Student: An arginine stands out on one strand of this site, just before two isoleucines and a proline. The target is a putative Se/S carrier protein-like domain-containing protein from the Terrabacteria group.

Target sequence: MPLRKKPACVIAFSSTSAAMAAEACFQERGLPGRIIPLPREISEGCGLSWKADPKDEEALTKALDDAGIAYDRTYLVTI

Starting nanobody: QVQLVESGGGSVQAGGSLRLSCAASGSTDSIYIVGWFRQAPGKEREGVAALDKSSGITYYADSVKGRFTVSLDNAKNTVYLQMNSLKPEDTALYYCAAMVPTGSGRDSSGGELYWGQGTQVTVSA

Co-folded model of the target and the binder:
């Protein structure tokens, strides 16, 4: 069967603690996405990242900002 | 619940190889990420290598790329880390980790990750 890859928003974190805090924040707020390993296209990060639909990026980063949760930056990658 | 048991650690000279194993048991069908983290004295635990079972996405820390390979034997529920060309800076306590779906985790710092006890890798010059 053909593999389907599409653009995704990936949020990289500087620490495992930050990634886990972000997951808890997103889960509590009902925000979309899930933890994935940091894709190889991204050269810096703690090894965990958040994958979501690109249309959800603004809501996700706003939630992180509101909660004071540090993240490295967001990426658009085809995965 | 998921239980993880690491093995294969030990002492080697620089340039040597080790293969770490992590046997998973319990509710293993729900695991979607498996991987290896390490913690050197005075440092935060950091990701070494990981694999997302559903997407095939892999992660390797820059410091281990080309030297370490993570793999999974689904039939045995066992995750491996092949470590070649070992360096003294690879010395650390290596932890197997498994991620299960969110929804009933513990506190905000970790809830959905399961960890093994760790296995020590020591690389002498």
């Amino acid at each position: 069967m053909p593999l389907r890859k599409k653009p995704a928003c990936v949020i990289a974190f500087s620490s495992t603690s930050a990634a886990m805090a972000a997951e808890a924040c997103f889960q509590e707020r009902g925000l979309p996405g899930r933890i994935i390993p940091l894709p190889r296209e991204i050269s810096e990060g703690c090894g965990l990242s958040w994958k979501a639909d690109p249309k959800d990026e603004e809501a996700l980063t706003k939630a992180l900002d509101d909660a004071g949760i540090a993240y490295d930056r967001t990426y658009l990658v085809t995965i | 619940q998921v239980q993880l048991v690491e093995s294969g650690g030990g002492s080697v000279q620089a340039g040597g190889s080790l293969r770490l194993s992590c046997a998973a048991s319990g509710s293993t069908d729900s695991i979607y990420i498996v991987g290896w983290f390490r913690q050197a004295p005075g440092k935060e635990r950091e990701g070494v290598a990981a694999l997302d079972k559903s997407s095939g996405i892999t992660y390797y820390a820059d410091s281990v790329k080309g030297r370490f390979t993570v793999s999974l034997d689904n039939a045995k529920n066992t995750v491996y880390l092949q470590m070649n060309s070992l360096k003294p800076e690879d010395t650390a306590l290596y932890y197997c980790a498994a991620m299960v779906p969110t929804g009933s985790g513990r506190d905000s710092s970790g809830g959905e990750l399961y960890w093994g006890q760790g296995t020590q890798v020591t690389v002498s010059a």

Tutor: Every structure and outcome here is a computed prediction, with no assay behind it. Numbering runs sequentially along each chain, without an antibody scheme. Each variant changes the incumbent, the best binder so far.

Student: Would Ile33 to Phe, Met99 to Thr and Arg106 to Tyr be an upgrade?

Tutor: No, a predicted downgrade. Neither the starting binder nor this variant has a reliable pose, so contacts cannot explain it.

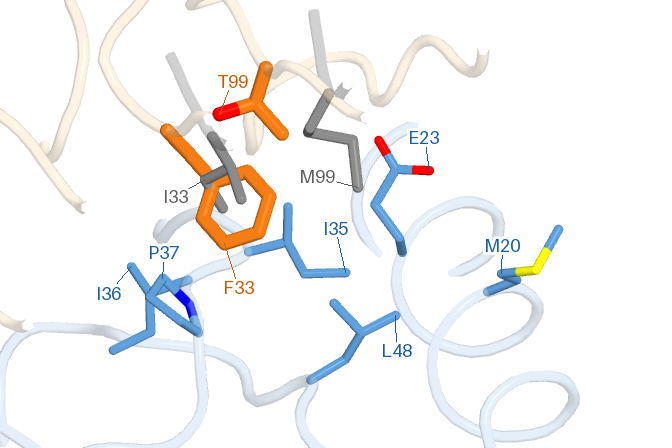
Ile33 to Phe and Met99 to Thr near target Ile35, Ile36 and Pro37, with old side chains gray, new ones orange and target residues blue. These views use one predicted model apiece and draw its polar contacts as dashes; the text goes by what most predictions agree on, which may be fewer bonds.

Student: Does it bind better with Ile57 to Arg, Tyr59 to Asp and Glu112 to Tyr?

Tutor: No, it is predicted to bind worse. CDR2 gains two charges and CDR3 loses one, but again there is no dependable pose to interpret.

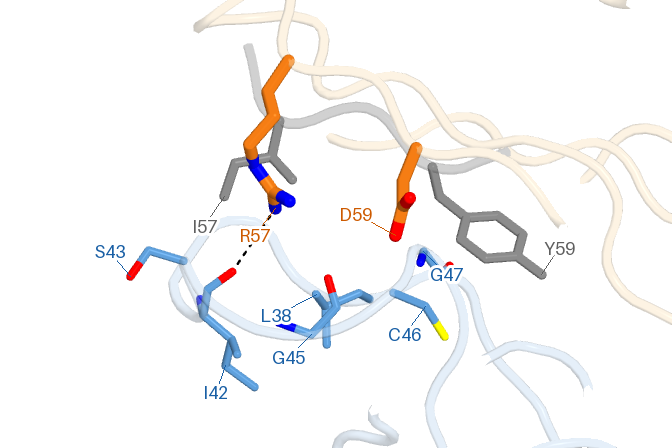
Tyr59 to Asp and Ile57 to Arg near target Leu38, Cys46 and Gly47.

Student: Would you expect Ile33 to Phe, Arg106 to Tyr and Gly110 to Tyr to loosen its hold?

Tutor: No, the modelled hold tightens, making this the incumbent. A pose emerges, with Phe33 in CDR1 against the target's nonpolar Ile36, Pro37 and Leu48. Tyr110 in CDR3 lies against target Phe26, Gln27, Leu31 and Trp50, and hydrogen-bonds to that leucine's backbone. Tyr106 makes no lasting contact. The rings plausibly cover greasy surface, though no single change can take the credit.

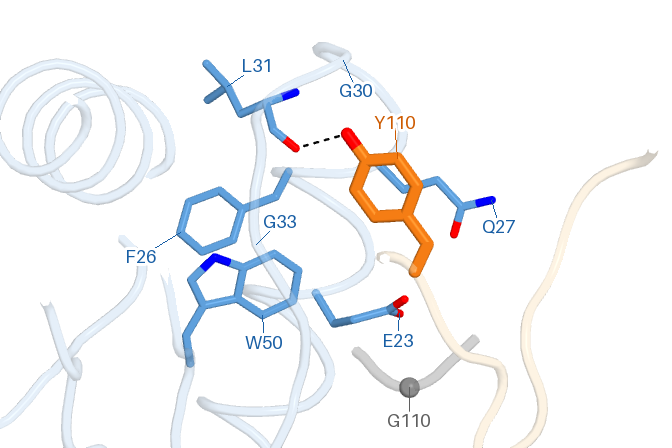
Gly110 to Tyr near target Phe26, Gln27, Leu31 and Trp50.

Student: Up, down or flat for Phe33 to Ile, Tyr59 to Phe and Tyr110 to Phe?

Tutor: Down, by prediction, with no clear pose. This removes the ring at 33 and two hydroxyls: one from Tyr110, the other from Tyr59, which rests on target Leu38 and Gly47. Any of these losses could matter.

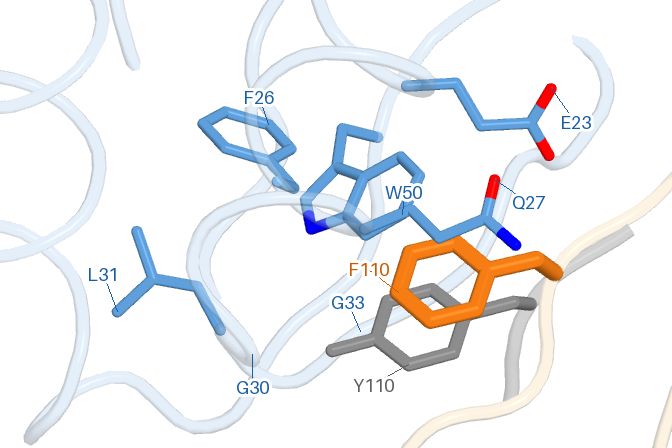
Tyr110 to Phe near target Phe26, Gln27 and Leu31.

Student: Might Met99 to Thr alone bind more poorly?

Tutor: Yes, much poorer binding is expected. Met99 in CDR3 leans on the target's Ile35, and the variant has no settled pose. Short, polar threonine probably cannot replace that flexible, nonpolar reach.

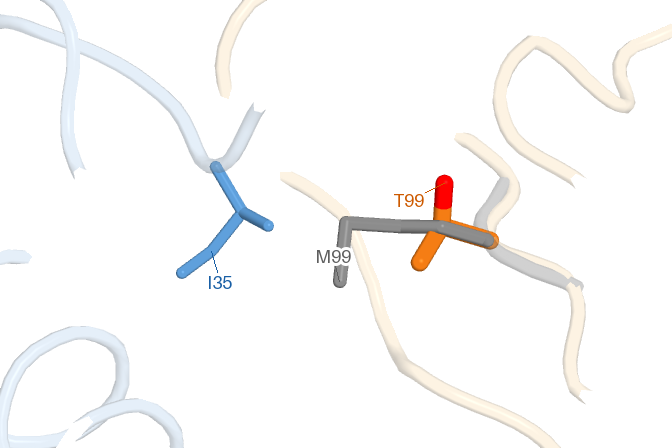
Met99 to Thr beside target Ile35.

Student: Suppose we combine Met99 to Thr, Pro101 to Phe and Ser109 to Asp. An upgrade?

Tutor: No, a computed downgrade, leaving the pose uncertain. In the incumbent, Pro101 has no consistent contact and Ser109 only grazes target Gly33 and Arg34. Losing Met99 could suffice, so this says little about the other two.

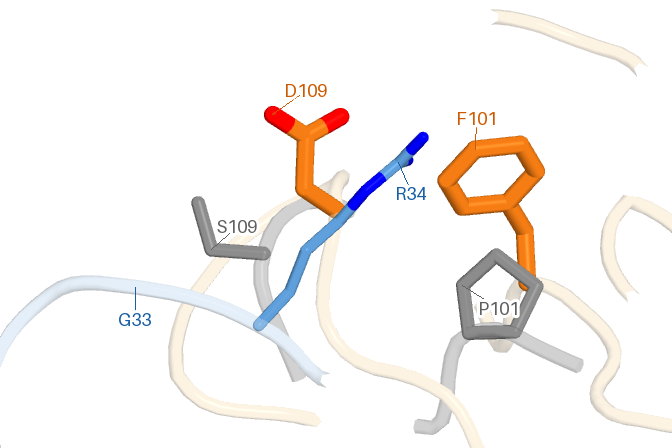
Ser109 to Asp and Pro101 to Phe near target Gly33 and Arg34.

Student: Is binding better with Gly111 to Lys?

Tutor: No, far worse in the prediction. The backbone of Gly111 in CDR3 hydrogen-bonds to the target's Glu23. Lysine might seem to suit that acid, yet no reliable pose remains. Perhaps the loop needs glycine's small size or flexibility.

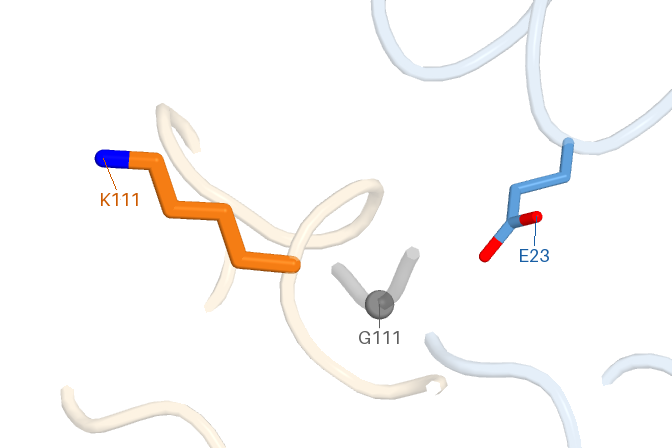
Gly111 to Lys beside target Glu23.

Student: Would Tyr32 to Gln, Ile57 to Met and Gly111 to His loosen the hold?

Tutor: Yes, the predicted hold loosens greatly, and the pose becomes unclear. Tyr32 in CDR1 lies against target Arg34 and hydrogen-bonds to target Ile35's backbone, while Ile57 touches target Pro37 and Ile79. Losing the ring or replacing the glycine could each be costly.

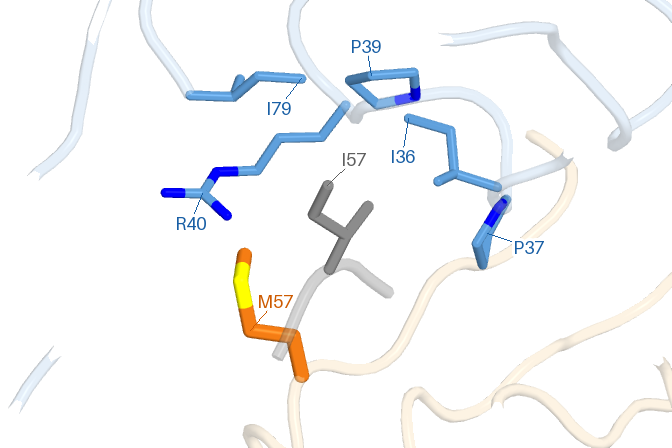
Ile57 to Met near target Pro37, Arg40 and Ile79.

Student: Up, down or flat with Leu51 to Trp, Ser54 to Tyr and Tyr59 to His?

Tutor: Down in the modelling, without a dependable pose. In CDR2, Leu51 brushes target Pro37, Ser54 hydrogen-bonds to target Arg34, and Tyr59 covers target Leu38. Bulkier residues may crowd the first two positions, but the effects cannot be separated.

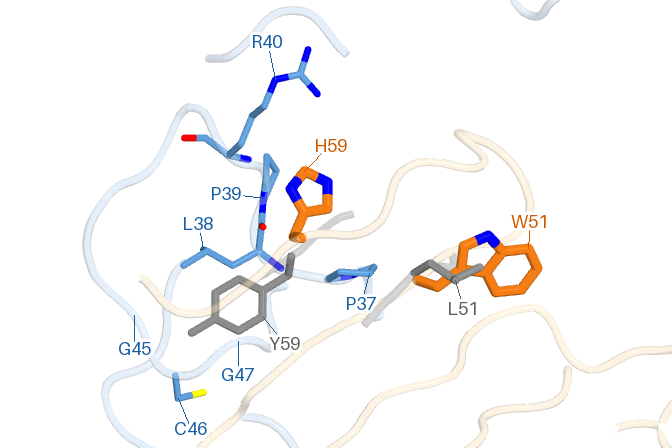
Tyr59 to His and Leu51 to Trp near target Pro37, Leu38 and Gly47.

Student: Might Tyr59 to Asn, Thr102 to Asp and Tyr110 to Asn bind more poorly?

Tutor: Yes, poorer binding is expected, with no clear pose. Thr102 hardly meets target Gln27, whereas both tyrosines cover nonpolar surface that small, polar asparagines would probably leave exposed.

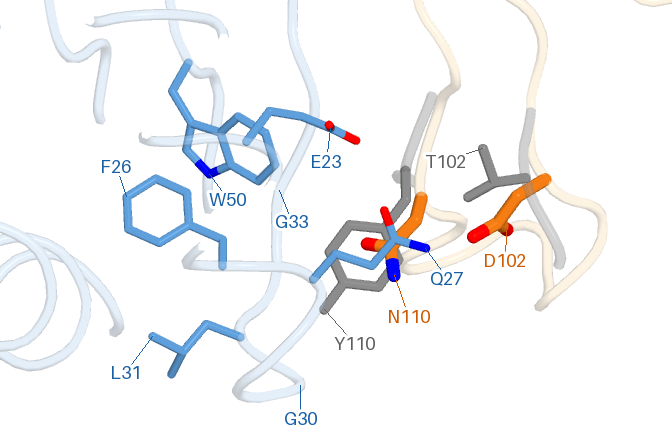
Tyr110 to Asn and Thr102 to Asp near target Phe26, Gln27 and Leu31.

Student: Would swapping Met99 to Pro be an upgrade?

Tutor: No, a large predicted downgrade, and the pose is lost. Like threonine, proline is probably too short to replace methionine against target Ile35, and it also constrains the backbone.

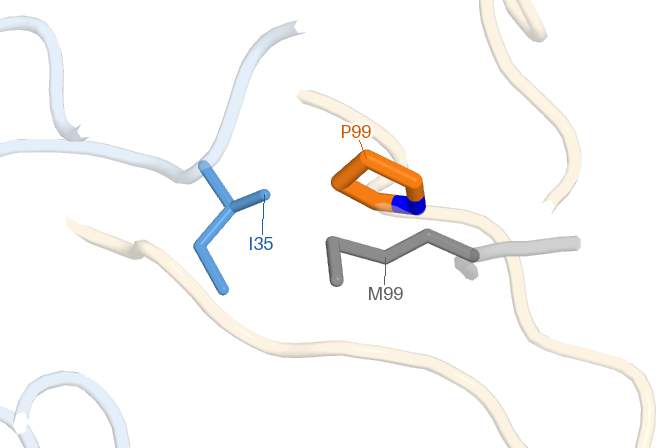
Met99 to Pro beside target Ile35.

Student: Does it bind better with Phe33 to Met, Asp52 to Ile and Gly111 to Lys?

Tutor: No, the computed binding is far worse, with no settled pose. Asp52 in CDR2 forms a salt bridge with target Arg34 and touches target Pro37. That charge and the Phe33 ring both go, but Lys111 is already damaging alone.

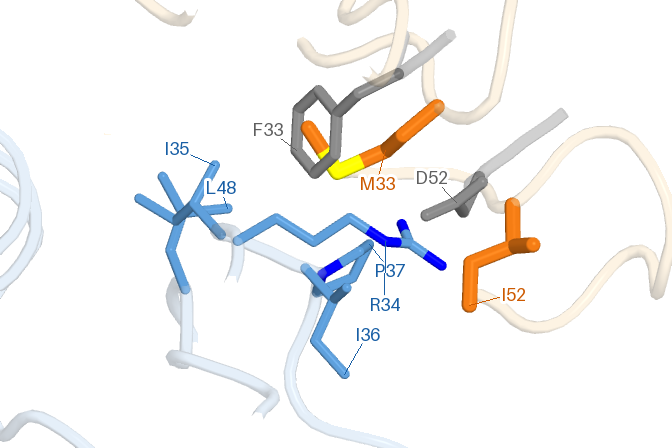
Phe33 to Met and Asp52 to Ile near target Arg34, Pro37 and Leu48.

Student: Would you expect Tyr32 to Trp, Phe33 to Ala and Asp52 to Tyr to loosen the hold?

Tutor: Yes, it is predicted to loosen greatly, leaving no trustworthy pose. All three original residues meet the target strand running from Arg34 to Pro37. A hydroxyl, a ring's packing and a negative charge disappear together, so blame cannot be assigned.

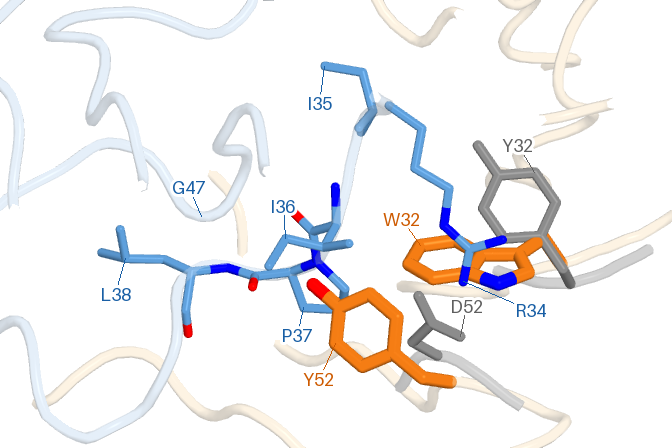
Asp52 to Tyr and Tyr32 to Trp near target Arg34, Ile35 and Pro37.

Student: Up, down or flat for Thr58 to Ile, Tyr110 to Phe and Gly111 to Asn?

Tutor: Down, as modelled, and the pose is uncertain. Thr58 only skims target Leu38 and Arg40. The likelier costs are Tyr110's hydrogen bond and the replaced glycine, though neither is isolated here.

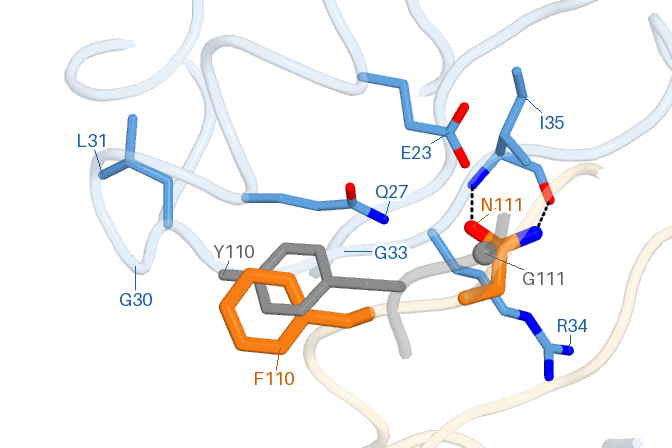
Tyr110 to Phe and Gly111 to Asn near target Glu23, Gln27 and Leu31.

Student: Might Asp52 to Ile by itself bind more poorly?

Tutor: Yes, far poorer binding is expected, with no reliable pose. Isoleucine could in principle pack against target Pro37, but cannot pair with target Arg34. That suggests the charge matters in the incumbent.

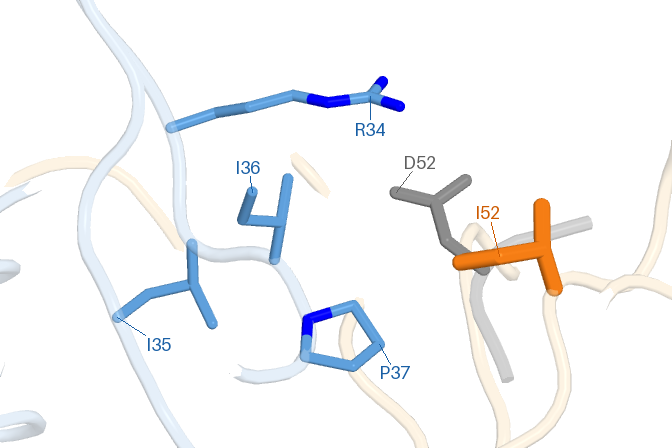
Asp52 to Ile near target Arg34 and Pro37.

Student: Suppose we swap Tyr32 to Phe. Is that an upgrade?

Tutor: No, a steep predicted downgrade, and the pose becomes unclear. Only the hydroxyl is removed, which points to its hydrogen bond with target Ile35's backbone. The glutamine and tryptophan tried here also lack that hydroxyl.

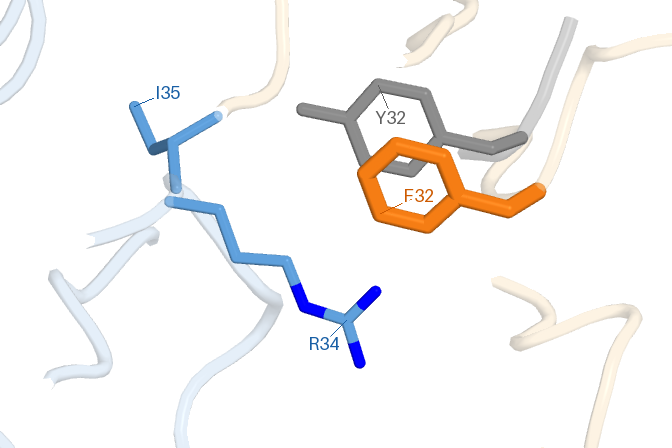
Tyr32 to Phe near target Arg34 and Ile35.

Student: Does it bind better with Pro101 to Phe alone?

Tutor: Yes, far better by prediction, and this becomes the incumbent. Where proline has no lasting contact, Phe101 in CDR3 packs against target Arg34, plausibly because an aromatic face suits arginine's flat, charged end. The earlier variant containing it also carries Thr99 and Asp109, which may mask the benefit.

The pose shifts too. The binder's framework residues Phe37 and Arg45 now touch target Thr16, and its Glu44 hydrogen-bonds to target Ser17. Binder Phe33 leaves target Leu48, binder Ala50 leaves target Pro37, and binder Gly47 loses its backbone hydrogen bond with target Cys46. The gain may therefore extend beyond one ring.

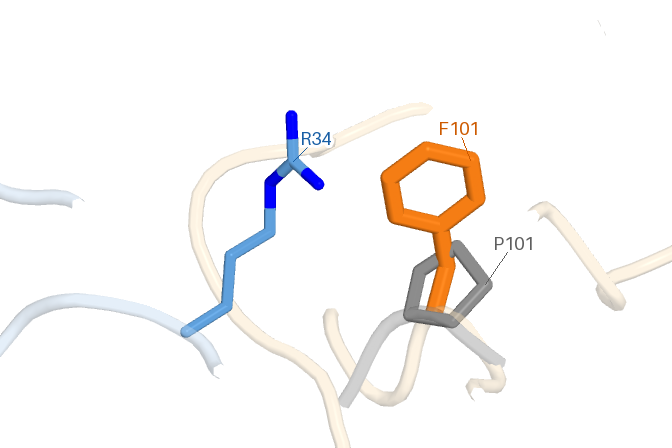
Pro101 to Phe beside target Arg34.

Student: Which design is best overall?

Tutor: This one, carrying Ile33 to Phe, Pro101 to Phe, Arg106 to Tyr and Gly110 to Tyr. It has a confidently modelled interface and far better predicted binding than the start.

Final sequence: QVQLVESGGGSVQAGGSLRLSCAASGSTDSIYFVGWFRQAPGKEREGVAALDKSSGITYYADSVKGRFTVSLDNAKNTVYLQMNSLKPEDTALYYCAAMVFTGSGYDSSYGELYWGQGTQVTVSA

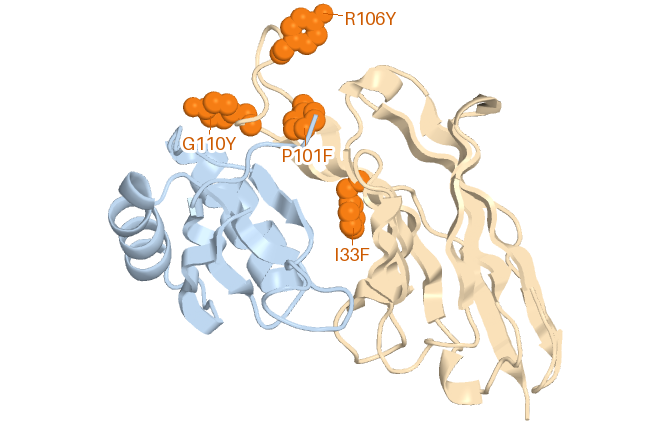
The final complex, with the target pale blue, the binder pale orange and side chains that differ from the start as orange spheres.

Student: So what does this target want from a binder?

Tutor: The predictions favor covering its strand from Arg34 to Pro37. That means binder aromatics at 32 and 101 against the arginine, with tyrosine at 32 to reach the strand's backbone. They favor long, nonpolar Met99 along the isoleucines, and support Phe33 on the proline, though only through combined changes.

Around that core, binder Tyr110 now meets target Pro32, Tyr59 meets target Pro37, Arg40 and Cys46, and framework Phe37 and Trp115 cover target Thr16. The target's Glu44 forms a salt bridge with binder Lys65 but sits near the like charge of binder Asp62.

Avoid shortening Met99, removing Tyr32's hydroxyl, putting lysine at Gly111 or making Asp52 nonpolar. Those warnings come from before the pose shift, and the side-chain salt bridge of Asp52 and the backbone bond of Gly111 do not appear in the final model, so their roles there are less certain.